Reading the interface of a minibinder against a SnoaL-like protein

The target is a SnoaL-like domain-containing protein from Rhodothermales. Its site is a stretch of strands and neighboring loops, with hydrophobic side chains among charged ones.

Target sequence: MPYRPDIETTLARFADAWNTDDPDRRWSLVHSCAAGEVTYLGPASPRPVEGQAALAAFLGLPDDEPSDEPPHVEIGPIDLLHDWVRAAWRRTAGEEARTGLLVARVDREHRLVEILHFVD

The starting binder has 63 residues and meets this site with two helices.

Starting sequence: SLEGMTLEELFRAIAELFDRLIEMAERRRRNPTPENNEAFERALEEFEDAIREYIRQYREQSQ

In silico complex, binder last:
Amino acid sequence: MPYRPDIETTLARFADAWNTDDPDRRWSLVHSCAAGEVTYLGPASPRPVEGQAALAAFLGLPDDEPSDEPPHVEIGPIDLLHDWVRAAWRRTAGEEARTGLLVARVDREHRLVEILHFVD
Amino acid sequence: SLEGMTLEELFRAIAELFDRLIEMAERRRRNPTPENNEAFERALEEFEDAIREYIRQYREQSQ
Repeated sequence: MPYRPDIETTLARFADAWNTDDPDRRWSLVHSCAAGEVTYLGPASPRPVEGQAALAAFLGLPDDEPSDEPPHVEIGPIDLLHDWVRAAWRRTAGEEARTGLLVARVDREHRLVEILHFVD
Repeated sequence: SLEGMTLEELFRAIAELFDRLIEMAERRRRNPTPENNEAFERALEEFEDAIREYIRQYREQSQ
């Protein structure tokens, strides 16, 4: 059964993986927070991102619109129900801010299995 | 029906279905009758059906 503090930790690691400049740290974070067969569907990717390696590579891609200030992703608060989590998603870069929603399924080890990313 | 919906419509439906799922879960927690248990299970199934259809359409559109 999913447990809120473990799921919050998982999502914090996922946000950290978005935010780190270190590819080794990003891989370690993705490996710890996502299932081996994880799938990510989101607006910045025209195709589903499948697997931990692809997800780590995707999160490490440079922004389409580079900024002098590094982007920063925050995830939360969450609503947890059964195997599903819904989380607010925010990305800031300088004066720019984007908001959205993550809807994800987690497994019994509290790892992300399916991630649907919606951007406002 | 779900198959006739666009990805944008499915996204909005998923958000609404999650809100309904939270509501049905709270009703079941407060009053765990067979009727409320069944209502929660129906809400969960509807939500999961919408997710599956969204993923199906996303993959189809990506090809």

All structures and outcomes here are computed predictions, and none comes from an experiment. Each mutant is built on and compared with the template, meaning the best design so far. Residues belong to the binder unless assigned to the target.

We begin on helix 1 with F18→W and L21→I. F18 rests on the target's D79, W84, V85 and R86, and L21 on its L81. Carrying both, the binder is predicted to bind less well than the template. W18 adds the target's L81 and I21 keeps it, but I22, A25 and F47 lose contacts. The larger ring may displace its neighbors, though either mutation could be responsible.

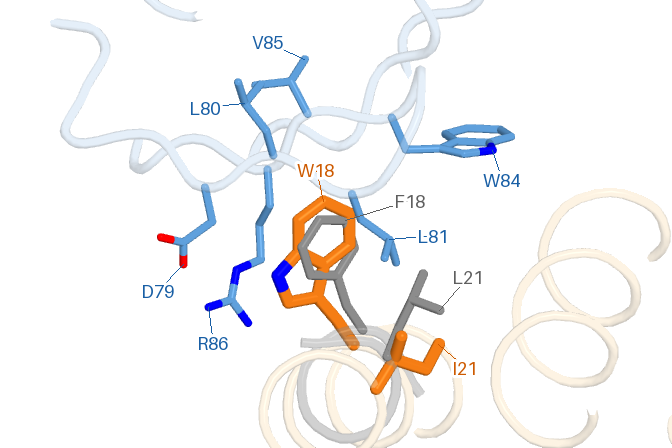
F18→W and L21→I beside the target's D79, L81, W84 and R86, with old side chains gray, new ones orange and target residues blue. These views use one predicted model apiece and draw its polar contacts as dashes; only those that persist from model to model count as bonds in the text.

F18→D with L21→I alters the same two contact points. Predicted binding worsens sharply, and the mutant has no reliable docked position. A small, charged aspartate probably cannot replace a ring packed beside the target's own acidic D79.

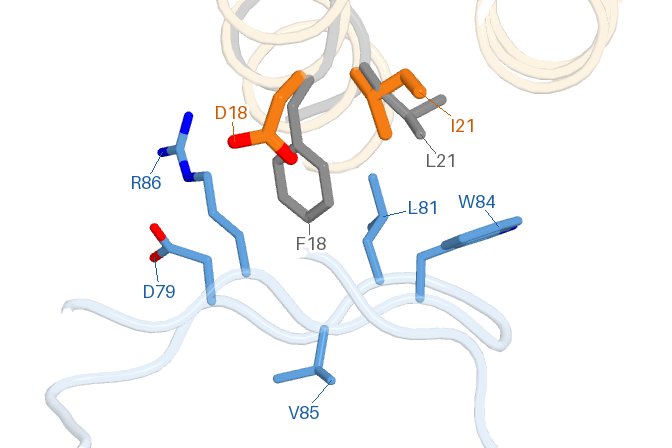
F18→D and L21→I, overlaid on the template's pose, near the target's D79, L81 and R86.

F18→I changes only the ring lying across the target's D79 and W84 to R86. The model says the interface weakens greatly. I18 reaches just the target's R86 and V103, and E48 ends up near its like-charged D83. Hydrophobicity without the ring's shape seems insufficient.

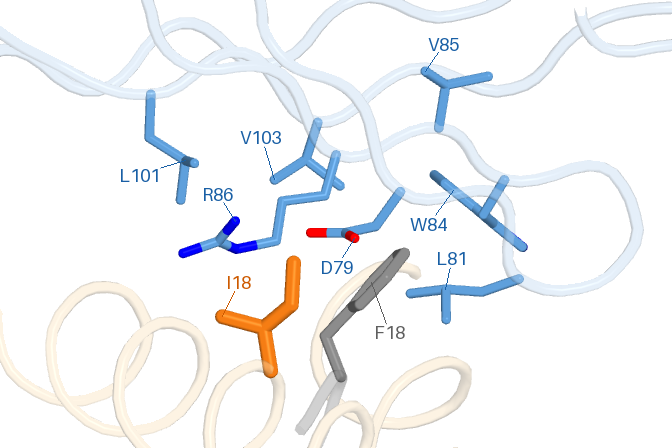
F18→I among the target's D79, W84, R86 and V103.

On helix 2, L44→Y replaces a leucine that only grazes the target's H82 and W84. Against the template, it likely wins on binding. Y44 packs against both and against the target's L81, although A25 and E48 lose contacts. The longer aromatic side chain plausibly fills space that leucine left open. This mutant becomes the template.

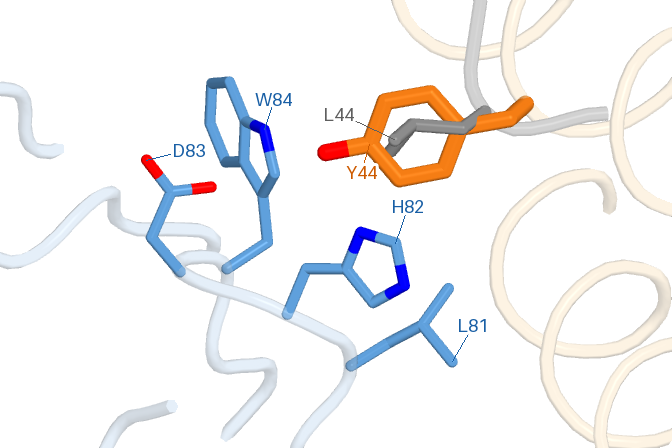
L44→Y beside the target's L81, H82 and W84.

F47→L removes a ring that leans on the target's W84. It probably leaves the binder holding the target less tightly. L47 makes no lasting contact, and I14, F18 and F40 each lose a partner. Leucine may be too short to reach the tryptophan.

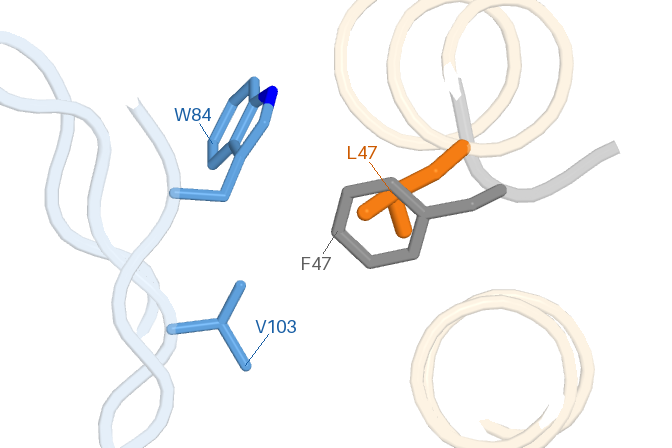
F47→L near the target's W84 and V103.

F18→Y adds a hydroxyl to the ring touching the target's D79, W84, V85 and R86. This mutant is predicted to perform far worse than the template. Y18 hydrogen-bonds to the target's backbone at D79, W84 and R86, while I14 and I55 lose packing. Accommodating the hydroxyl may shift the binder, so new hydrogen bonds need not be a net gain.

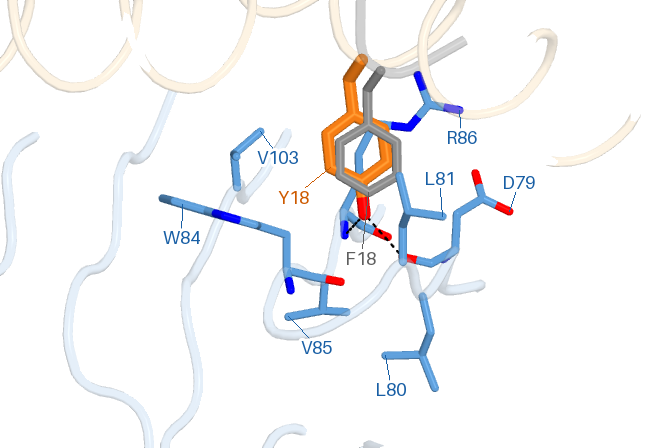
F18→Y with the target's D79, W84, V85 and R86.

I14→W and F47→V change residues touching the target's V103 and W84, respectively. With this pair, the binder is severely impaired in predicted binding. No dependable complex emerges. Crowding at 14, the missing ring at 47, or both could be the cause.

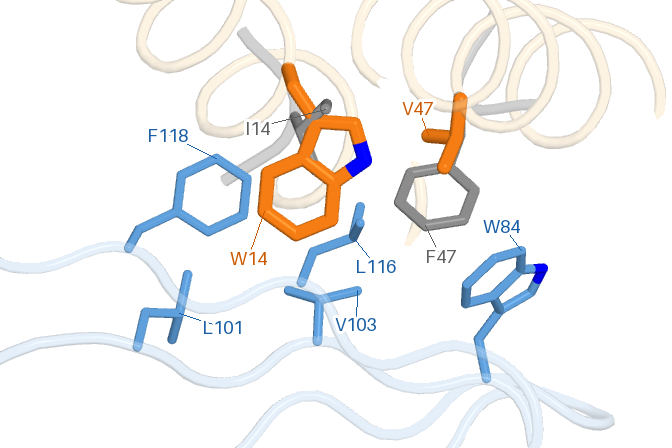
I14→W and F47→V near the target's W84, V103 and F118.

I22→L reshapes a side chain lying against the target's D79. Here, computed binding improves. L22 touches the same residue, and F18 loses the target's V85, so the contacts offer no explanation. Leucine's greater preference for helices may help. The template takes on L22.

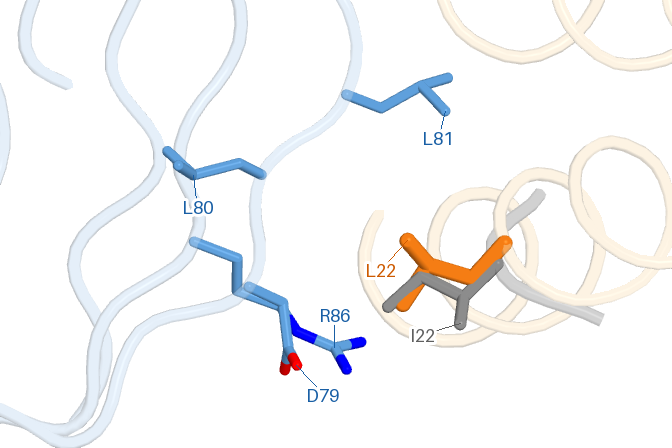
I22→L beside the target's D79 and L81.

Next come I55→Y and Y58→L. I55 touches the target's L41, E114 and L116, while Y58 packs on its L41, R47 and P48 and hydrogen-bonds to its backbone at G42 and S45. The model has the interface weakening drastically, with no trustworthy placement of the binder. Added bulk at 55 and the lost ring at 58 are both suspects.

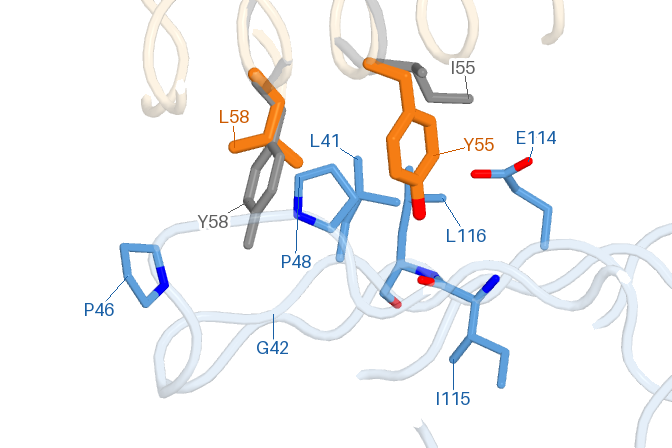
I55→Y and Y58→L, overlaid on the template's pose, near the target's L41, P48 and L116.

F11→K replaces a ring on the target's L101 and F118, and its companion Y58→F removes the hydroxyl beside the target's G42 and S45. The pair likely beats the template on binding. K11 still packs on the target's F118 and hydrogen-bonds to its V119 backbone. F58 gives up the hydrogen bonds but covers the target's L41, G42, R47 and P48, suggesting that the ring can do without its hydroxyl. Credit cannot be divided, and both mutations enter the template.

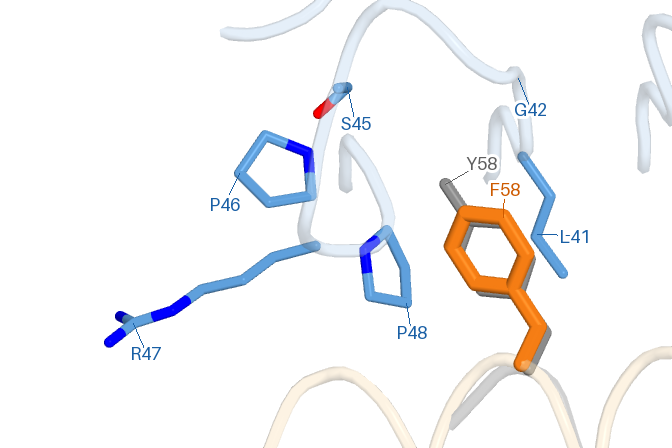
Y58→F against the target's L41, G42, R47 and P48.

Y54→N and F58→R replace two rings that share the target's L41, with Y54 also covering its L116 and F118, and F58 its G42, R47 and P48. The mutant probably binds much less tightly. N54 retains only the target's L116, and R58 only its L41. These polar side chains appear to cover the largely nonpolar surface poorly.

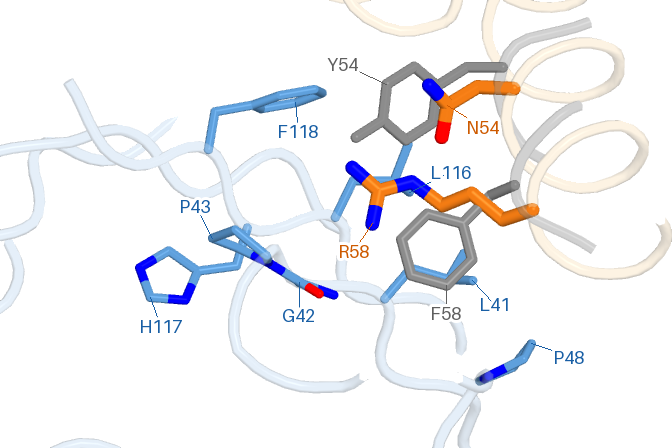
Y54→N and F58→R near the target's L41, P48, L116 and F118.

I51→V trims a side chain on the target's W84 and L116. In the prediction, it performs on par with the template. V51 keeps both contacts, so the extra carbon seems dispensable. The template retains I51.

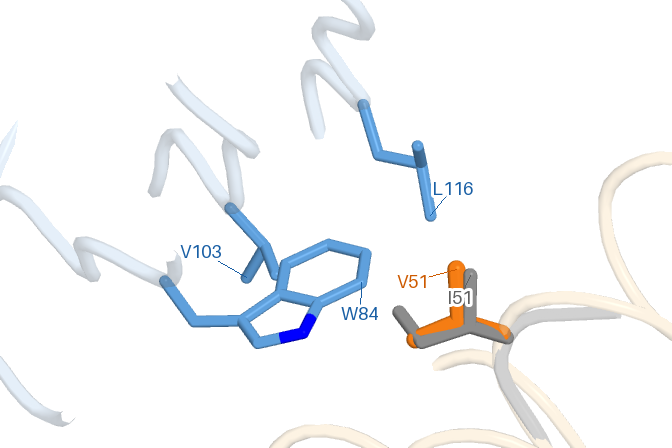
I51→V beside the target's W84, V103 and L116.

G4→D alters a loop residue with no regular contact with the target. The binder is essentially unchanged in predicted binding. D4 also stays clear of the interface, which probably explains why, and it is not adopted.

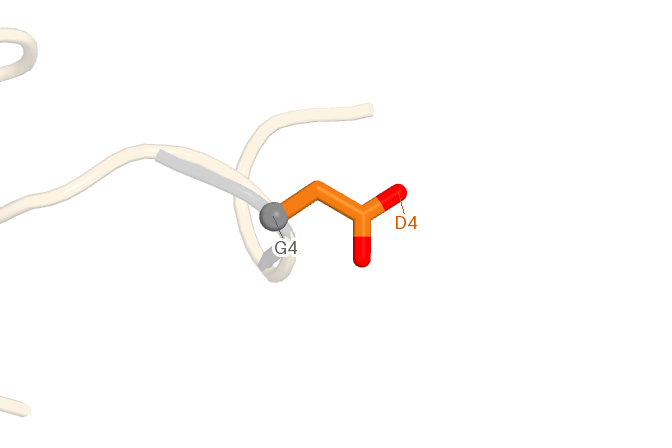
G4→D, with no target residue near enough to draw.

F18→E puts an acid in place of the ring, which now touches the target's D79 and R86. Computed binding falls steeply, and the model finds no convincing arrangement. Any attraction to the target's R86 is presumably outweighed by lost packing and repulsion from its D79.

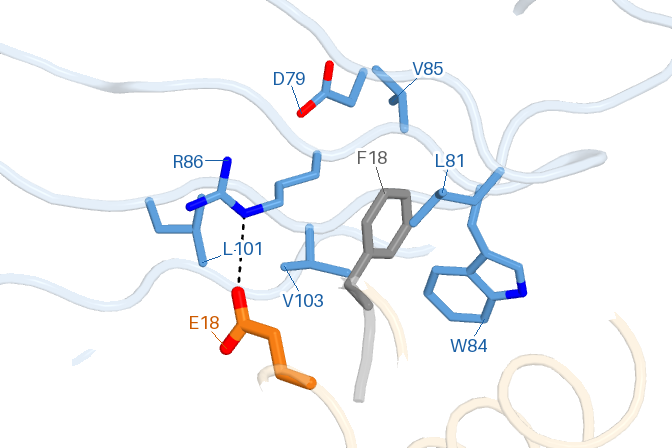
F18→E near the target's D79, W84 and R86.

Y54→M exchanges the ring on the target's L41, L116 and F118 for a flexible hydrophobic chain. The model reports a much weaker interface. M54 misses the target's L41, I55 loses its hold on the target's L116, and K11 and E48 lose hydrogen bonds. A broad, rigid ring may be needed to span this patch.

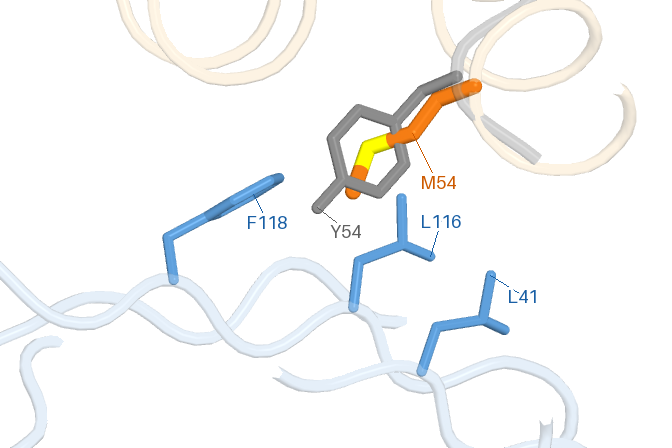
Y54→M beside the target's L41, L116 and F118.

A15→L and L21→A enlarge one helix 1 residue and shrink another. A15 makes a backbone hydrogen bond to the target's R86, and L21 touches its L81. Together they likely come out ahead of the template on binding. L15 packs on the target's L101 and F118, while A21 still touches its L81, now joined there by F18 and F47. Better hydrophobic coverage may outweigh the hydrogen bonds lost at 11, 15 and 48, although neither mutation is tested alone. Both are carried forward.

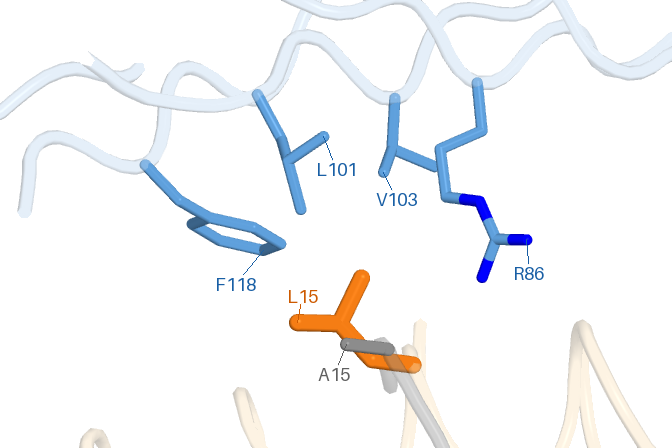
A15→L near the target's R86, L101 and F118.

S62→K changes a residue that packs on the target's R47 and forms a backbone hydrogen bond with it. The mutant probably binds about as tightly as the template. K62 loses steady contact, while Q61 gains a hydrogen bond to the target's P46 backbone. This helix end seems forgiving, and S62 stays.

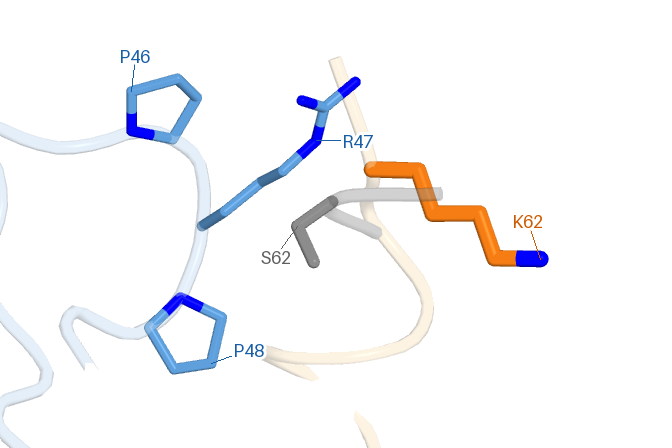
S62→K near the target's P46, R47 and P48.

Y54→F removes the hydroxyl from the ring on the target's L41, L116 and F118. Predicted performance roughly matches the template's. F54 keeps all these contacts, which, alongside the methionine result, points to the ring as the useful part. The template keeps Y54.

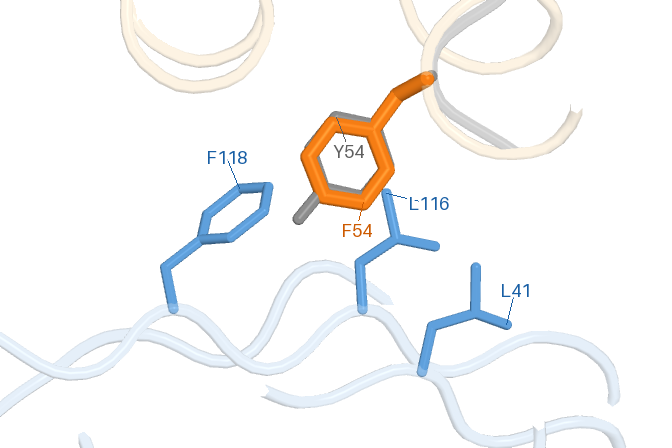
Y54→F against the target's L41, L116 and F118.

The best design carries F11→K, A15→L, L21→A, I22→L, L44→Y and Y58→F. It is predicted to bind far better than the starting design, with a confidently modelled interface.

Final sequence: SLEGMTLEELKRAILELFDRALEMAERRRRNPTPENNEAFERAYEEFEDAIREYIRQFREQSQ

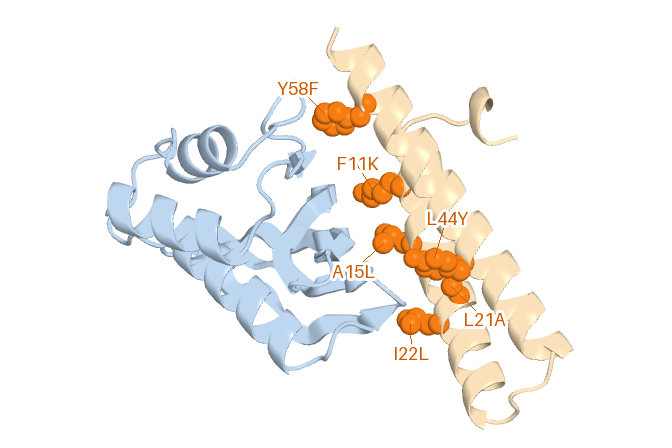
The final complex, with the target pale blue, the binder pale orange and side chains changed from the start as orange spheres.

The predictions favor well-fitted aromatic rings over two patches. Around the target's D79 to R86, they favor phenylalanine at 18 and 47, tyrosine at 44 and leucine at 22. Over the target's L41, P48, L116 and F118, they favor tyrosine or phenylalanine at 54 and a ring at 58, though 58 is only ever changed in pairs. K11, L15 and A21 likewise have support only from paired mutations. Position 51 accepts isoleucine or valine, and 4 and 62 tolerate the changes tried. Salt bridges from D19 to the target's R86 and from R59 to its E50 appear in both the starting and final designs but are untested.

The predictions argue against replacing F18, especially with an acid, isoleucine or tyrosine, against swapping the rings at 47 and 54 for non-aromatic side chains, and against trading close packing for extra hydrogen bonds.